Client: The target is the mammalian Ran guanine nucleotide release factor. What is its binding site like?

Target sequence: MEPTRDCPLFGGAFSAILPMGAIDVSDLRPVPDNQEVFCHPVTDQSLIVELLELQAHVRGEAAARYHFEDVGGVQGARAVHVESVQPLSLENLALRGRCQEAWVLSGKQQIAKENQQVAKDVTLHQALLRLPQYQTDLLLTFNQPPPDNRSSLGPENLSPAPWSLGDFEQLVTSLTLHDPNIFGPQ

Starting minibinder: DDFDRLVDMVLDNDFLANQLARFFAPEPEPYELRREPNPERSELNELYRRVAEEEGVDTEELFDERGRPRDEERYIREMRRVARRVEELR

Predicted structure:
């Protein structure tokens, strides 16, 4: 059982359950006001919560694919590959009374630095929670880049252990809205 | 020391680097909330911007138009200096 904490997000307008060792990236470098970003203390994993404008031109699983592809474009990915798209059951979400549809997508993006010949496959898991009454797409991302080959330590030797898909699922299902005024007058 | 290690780890993360370039971009952010969602974050972000200016960090020299570092050693060095100064002022 991984230790967790209940963490205020967006100034306390939201909260969610995160792994205890998660490091708030905003303490180390700037993070935009519409994002909360956390990183694992010893791996390249990250968890990101974003408040985005509702993309009303797409619906259903096409909306999840749209956001995944948009992230790939921003990252300069050479290729993107969707492995699965599944609906999330709203009854399992703390946001179930506010959220009209929810999707989870898993996929890979091939990202290379400018001077590198070989792209790396970054594994992403994304949850899209759509709140049309607030004109908002909530996008939660679990980023799992491949291990650095220059590290001599394997994942099982790391302390704390790498985050799992279960840790991401706990973040997604626990995400709670306390102050809807964050969205302004409706 | 641990602060520096964590800063370097975060700055070296390829997936997160694009966010930093967008923070310093002169163009408006594409998503806006009607009210400030996190006043403490906004104050901290203003501090980051002020410190970067005071330290002479030139975003056109650090990032290309796609938000990727032009020179990784300089990017890490200059942003670490900003992070340390912000930590001192908090």
């Amino acid at each position: 059982m991984e230790p967790t904490r209940d963490c205020p997000l967006f100034g306390g307008a939201f909260s969610a359950i995160l792994p205890m060792g998660a490091i708030d990236v905003s303490d180390l470098r700037p993070v935009p006001d519409n994002q909360e970003v956390f990183c694992h203390p010893v791996t390249d994993q990250s968890l990101i919560v974003e408040l985005l404008e509702l993309q009303a031109h797409v619906r259903g699983e096409a909306a999840a694919r749209y956001h995944f592809e948009d992230v790939g474009g921003v990252q300069g990915a050479r290729a993107v590959h969707v492995e699965s798209v599944q609906p999330l059951s709203l009854e399992n979400l703390a946001l179930r009374g506010r959220c009209q549809e929810a999707w989870v997508l898993s996929g890979k993006q091939q990202i290379a630095k400018e001077n590198q010949q070989v792209a790396k496959d970054v594994t992403l898991h994304q949850a899209l929670l759509r709140l049309p009454q607030y004109q908002t797409d909530l996008l939660l991302t679990f980023n799992q880049p491949p291990p650095d080959n220059r590290s001599s330590l394997g994942p099982e030797n790391l302390s704390p252990a790498p985050w799992s898909l279960g840790d991401f699922e706990q973040l997604v299902t626990s995400l709670t809205l306390h102050d809807p005024n964050i969205f302004g007058p409706q | 020391d641990d602060f520096d290690r964590l800063v370097d780890m975060v700055l070296d993360n390829d997936f997160l680097a694009n966010q930093l370039a967008r923070f310093f971009a002169p163009e408006p952010e594409p998503y806006e909330l009607r009210r400030e969602p996190n006043p403490e974050r906004s104050e901290l972000n203003e501090l980051y911007r002020r410190v970067a200016e005071e330290e002479g960090v030139d975003t056109e020299e650090l990032f290309d138009e796609r938000g990727r570092p032009r020179d990784e050693e300089r990017y890490i060095r200059e942003m670490r200096r900003v992070a340390r100064r912000v930590e001192e002022l908090r």

Consultant: The site spans a short helix, the loop after it, and neighboring strands, loops and helices, mixing hydrophobic and charged groups. All structures and outcomes here are computed predictions, untested by experiment.

Client: The first trial puts lysine in place of the binder's Arg41. What happens?

Consultant: Predicted affinity holds steady. From helix 3, arginine hydrogen-bonds to target Ser26 and the Gln35 backbone and forms a salt bridge with Glu36. Lysine keeps only the salt bridge, so the charge may suffice. The parent sequence, meaning the best design so far, stays unchanged.

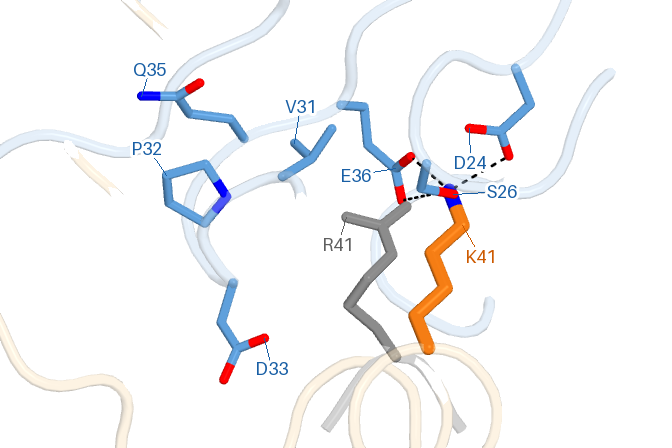
Lysine (orange) in place of binder Arg41 (gray), with target residues including Ser26, Gln35 and Glu36 in blue. These views use one predicted model apiece and draw its polar contacts as dashes; the text counts only contacts that most of the models share.

Client: What about phenylalanine in place of Leu16?

Consultant: The calculation has no preference, so the swap is dropped. This helix 2 residue retains its backbone hydrogen bond to target Arg29 and its contact with Val37, while the ring adds packing against Arg29 and Ser46. Contacts lost elsewhere may offset that.

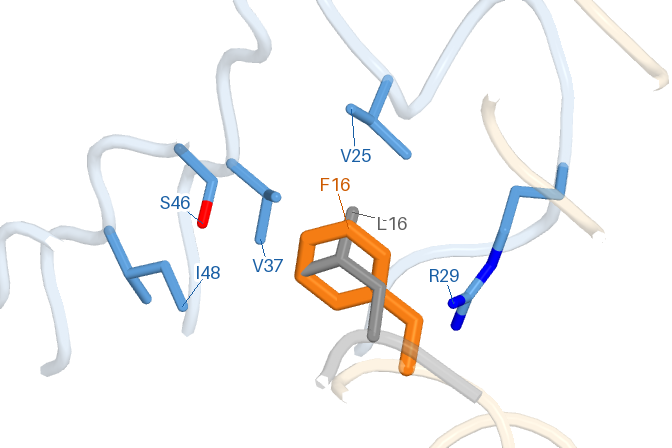
Phenylalanine in place of binder Leu16, near target Arg29, Val37 and Ser46.

Client: And isoleucine in place of Leu6, with lysine in place of Arg68?

Consultant: Predicted binding is about the same, and neither is kept. In helix 1, isoleucine covers target Ile23 and Leu28 as leucine does. The loop lysine hydrogen-bonds to the backbone of target Gln75 and Ala112, which arginine only grazes, without evident benefit.

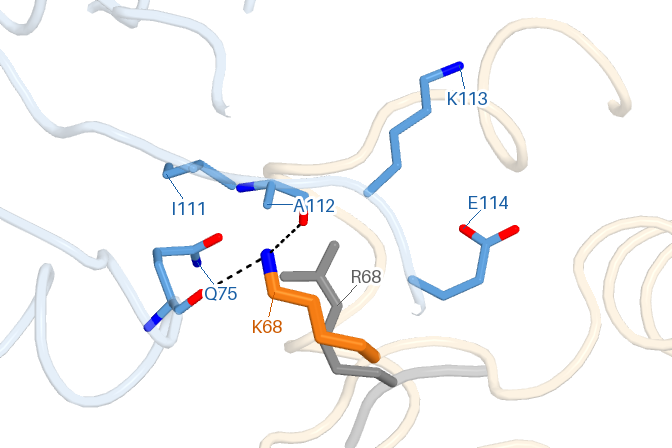
Lysine in place of binder Arg68, near target Gln75, Ala112 and Lys113.

Client: How about leucine in place of Asp14 and lysine in place of Arg90?

Consultant: The pair is neutral in the calculation, so the parent sequence stands. Leucine, in helix 2, gives up a salt bridge with target Lys113 but rests against that residue and Ile111, perhaps an even trade. The terminal lysine preserves the salt bridge to target Asp27.

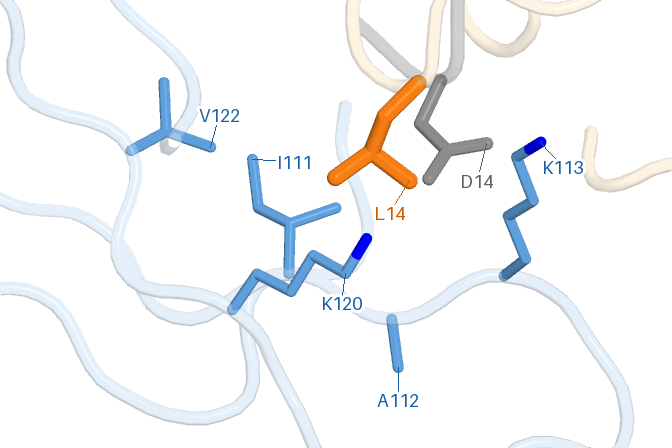
Leucine in place of binder Asp14, near target Ile111 and Lys113.

Client: What does phenylalanine in place of Asp14 do?

Consultant: Modelled affinity hardly moves, and aspartate stays. The salt bridge gives way to broad contact with the target, including Ile111, Lys113, Val122 and Pro145, while some hydrogen bonds disappear elsewhere. Covering more surface does not guarantee improvement.

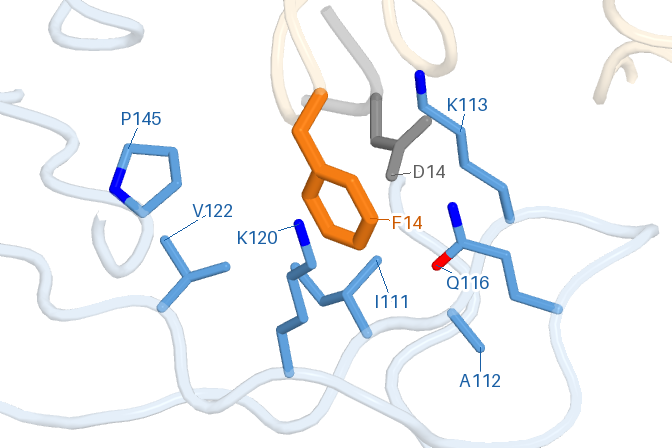
Phenylalanine in place of binder Asp14, near target Ile111, Lys113, Val122 and Pro145.

Client: And alanine in place of Arg74?

Consultant: That is predicted to stabilize the complex, and it enters the parent sequence. Neither side chain at this helix 4 position touches the target steadily, so direct contacts don't explain it. The effect may be indirect: binder Gln19 gains contact with target Ile48 and a hydrogen bond to Glu50, and the backbone bond to target Arg29 passes from binder Leu16 to Leu20.

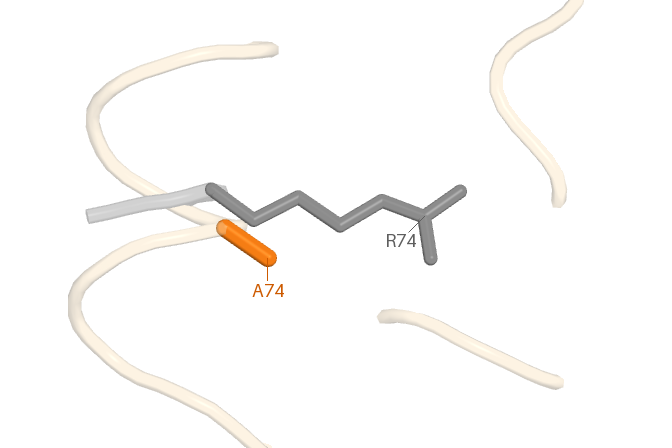
Alanine in place of binder Arg74, with no target residue close enough to show.

Client: What about tyrosine in place of Gln19?

Consultant: By the model, binding is about equally likely, so glutamine remains. From helix 2, tyrosine keeps the hydrogen bond to target Glu50 and the contact with Ile48. It reaches target Val71 and Val74 but loses the bond to Gln35, changes that may cancel.

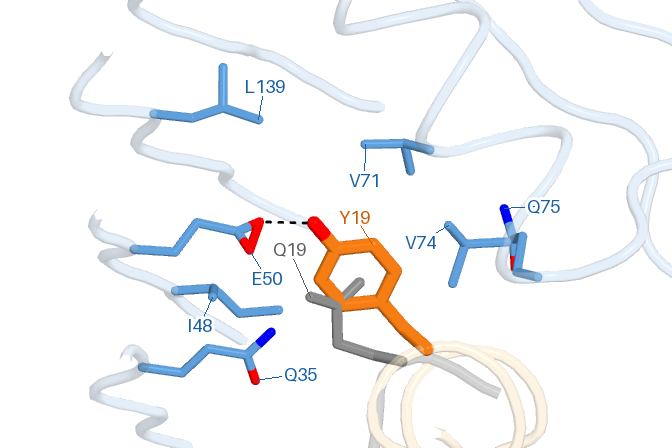
Tyrosine in place of binder Gln19, near target Ile48, Glu50, Val71 and Val74.

Client: How does a trial with glutamine in place of Glu29 and leucine in place of Pro37 fare?

Consultant: Predicted affinity rises, and both loop swaps join the parent sequence. Binder position 29 has no lasting target contact either way. Proline sits against target Phe10 and shares a backbone hydrogen bond with Gly11; leucine instead lies against target Asn34 and Leu51 and bonds through its backbone to Asp33. A freer backbone and a longer hydrophobic side chain may seat the loop better, but neither swap can be credited alone.

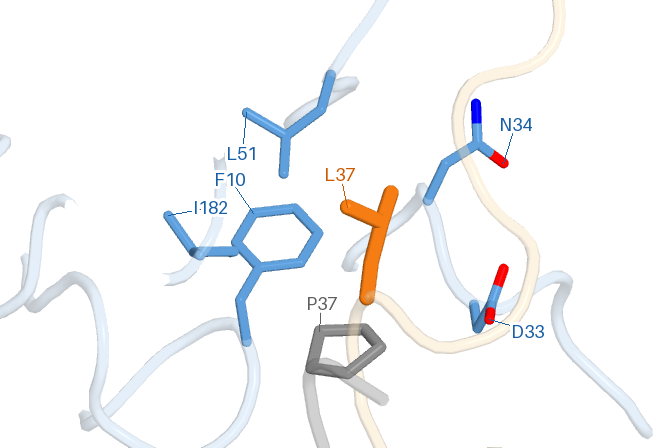
Leucine in place of binder Pro37, near target Phe10, Asp33, Asn34 and Leu51.

Client: And phenylalanine in place of Tyr31, with lysine in place of Glu72?

Consultant: Computed stability stays level, and both are set aside. In the loop, phenylalanine settles against target Leu52, which tyrosine merely brushes. In helix 4, the charge reversal replaces a salt bridge to target Lys113 with a contact to Glu114.

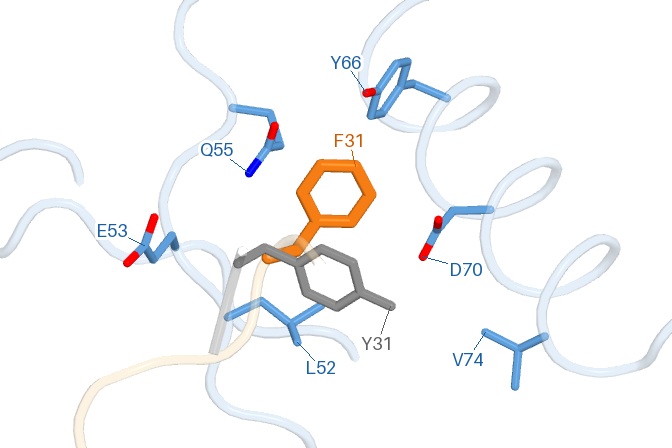
Phenylalanine in place of binder Tyr31, near target Leu52, Glu53 and Gln55.

Client: What about tyrosine in place of Phe15 and histidine in place of Phe23?

Consultant: The pair is disfavored by the calculation and discarded. Both lie in helix 2. Binder Phe15 nestles among target Ile48, Gln75, Ile111, Leu124 and Asn143, whereas tyrosine retains just Ile111 and the backbone bond to Gln75. Histidine preserves contact with target Pro30 and Pro32. The largely hydrophobic pocket may accommodate tyrosine's hydroxyl poorly, although histidine could also contribute.

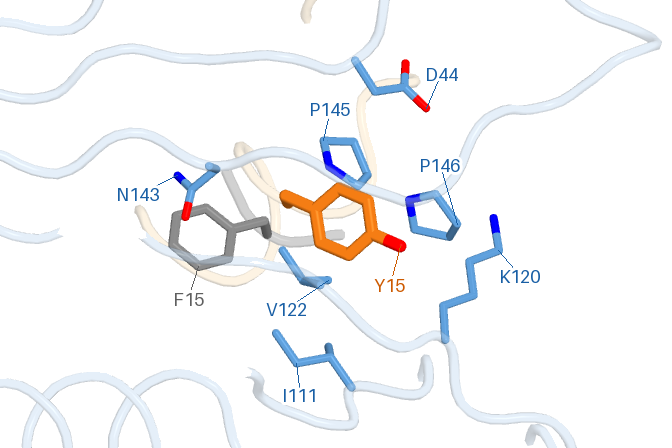
Tyrosine in place of binder Phe15, near target Ile111, Val122 and Asn143.

Client: How about tyrosine in place of Leu16, with glutamine in place of Glu36?

Consultant: Predicted affinity falls, so neither is kept. Leucine lightly touches the target around Arg29 and Val37, but tyrosine lies against Ile111, Lys113, Lys120 and Val122 as the binder shifts. Binder Phe15 loses its packing with target Gln75 and Leu124, and loop position 36 loses a faint contact with target Asp33. Since phenylalanine at 16 is tolerated in the starting design, ring size alone seems an unlikely cause.

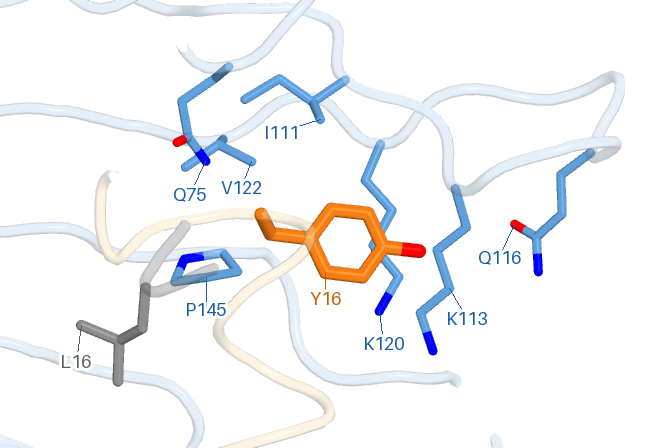
Tyrosine in place of binder Leu16, with the old binder overlaid on the new pose, near target Ile111, Lys113 and Val122.

Client: And proline in place of Asn45?

Consultant: It is predicted to diminish binding sharply and is rejected. Asparagine hydrogen-bonds to the backbone of target Val31, while proline just touches Asp33. Proline cannot donate that bond and probably distorts helix 3. The binder shifts, separating its Leu6 from target Ile23 and its Phe15 from target Leu124.

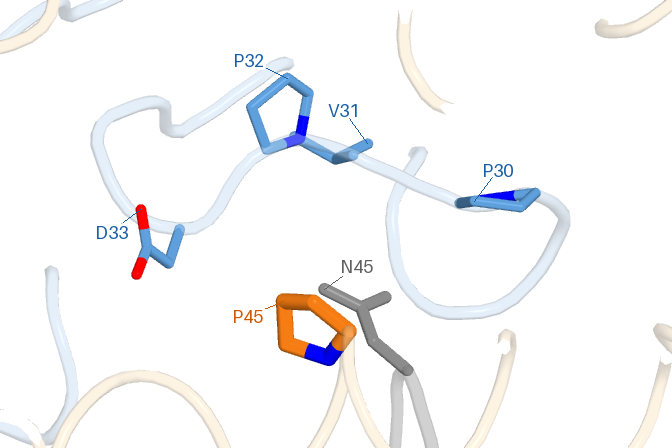
Proline in place of binder Asn45, near target Val31 and Asp33.

Client: What comes of isoleucine in place of Met9 and tryptophan in place of Phe15?

Consultant: That design is less likely to bind, by the model, so the parent sequence stands. Isoleucine, in helix 1, keeps contact with target Pro41 and adds Ile23. Tryptophan meets only target Ile111 and Val122, losing most of the pocket and the backbone bond to Gln75. Like tyrosine, it may fit less well than phenylalanine, though neither is tried alone.

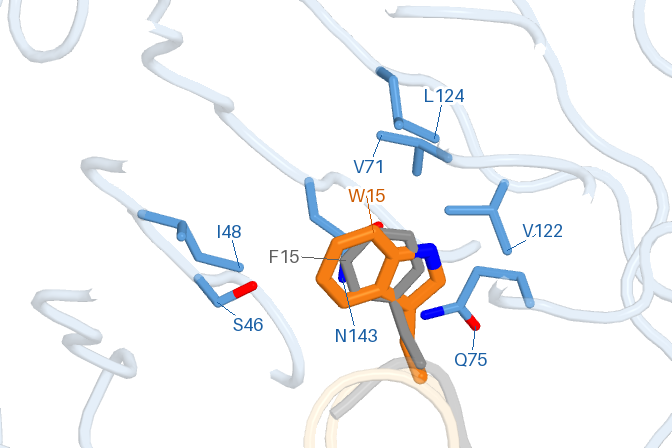
Tryptophan in place of binder Phe15, with target Ile48, Gln75, Val122 and Leu124.

Client: And glutamate in place of Asp14, with asparagine in place of Arg22?

Consultant: Expected affinity is essentially unchanged, and neither helix 2 swap is retained. Glutamate stays against target Lys113 and adds a hydrogen bond to its backbone, while the shorter asparagine loses arginine's bond to target Asn34. The two may balance.

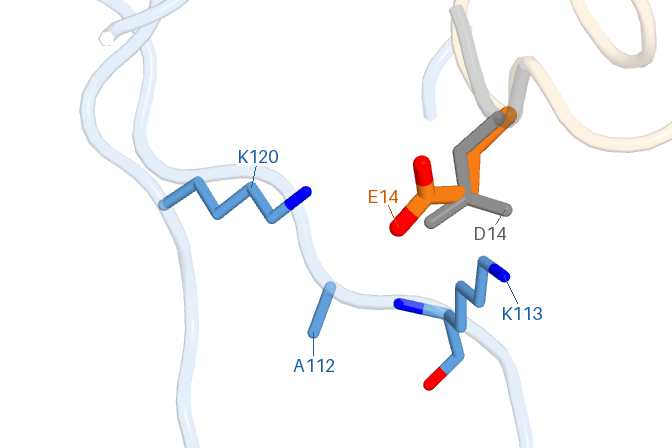
Glutamate in place of binder Asp14, near target Ala112, Lys113 and Lys120.

Client: What about methionine in place of Phe23 and threonine in place of Tyr48?

Consultant: Together they are predicted to destabilize the complex, and both are dropped. From helix 3, tyrosine hydrogen-bonds to the target backbone from Ser26 through Arg29 and leans on Leu28, Arg29 and Pro30. Threonine reaches only Pro30. Methionine keeps contact with target Pro30 and Pro32 and adds Val31, so losing tyrosine is the likelier cause, though unproven.

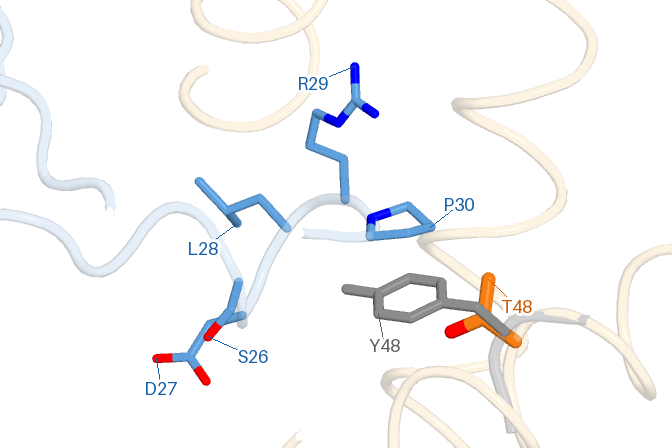
Threonine in place of binder Tyr48, near target Ser26 through Pro30.

Client: Which design comes out best overall?

Consultant: The one with glutamine in place of Glu29, leucine in place of Pro37 and alanine in place of Arg74. The calculation strongly favors it over the start, and its interface is predicted with confidence.

Final sequence: DDFDRLVDMVLDNDFLANQLARFFAPEPQPYELRRELNPERSELNELYRRVAEEEGVDTEELFDERGRPRDEEAYIREMRRVARRVEELR

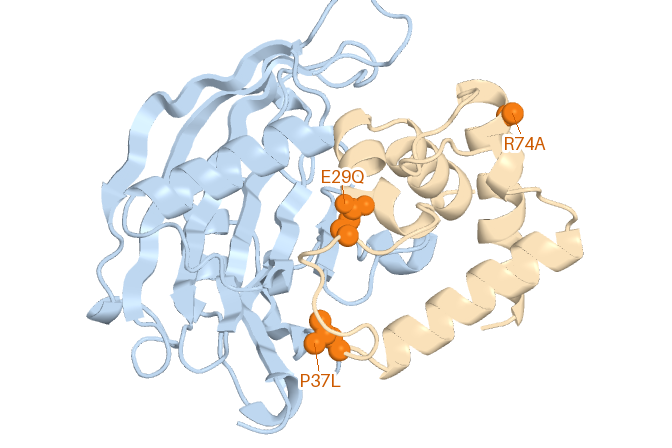
The final complex, with the target pale blue, the binder pale orange and side chains that differ from the start as orange spheres.

Client: So what does this target want from a binder?

Consultant: The predictions favor phenylalanine at binder position 15, in the pocket around target Ile48, Ile111 and Leu124. They also favor binder Asn45 and Tyr48, which hydrogen-bond to the target's backbone. Hydrophobic residues on binder helix 1 cover target Ile23 and Leu28, and binder Phe23 covers target Pro30 and Pro32. The gains come with binder Ala74, away from the target, and Leu37 together with Gln29. The evidence for positions 15, 37 and 48 rests on paired swaps.

Binder position 14 accepts acidic or hydrophobic side chains, 19 glutamine or tyrosine, and 41 arginine or lysine. The predictions argue most strongly against proline at 45 and, more tentatively, against tyrosine or tryptophan at 15, tyrosine at 16 and a short side chain at 48.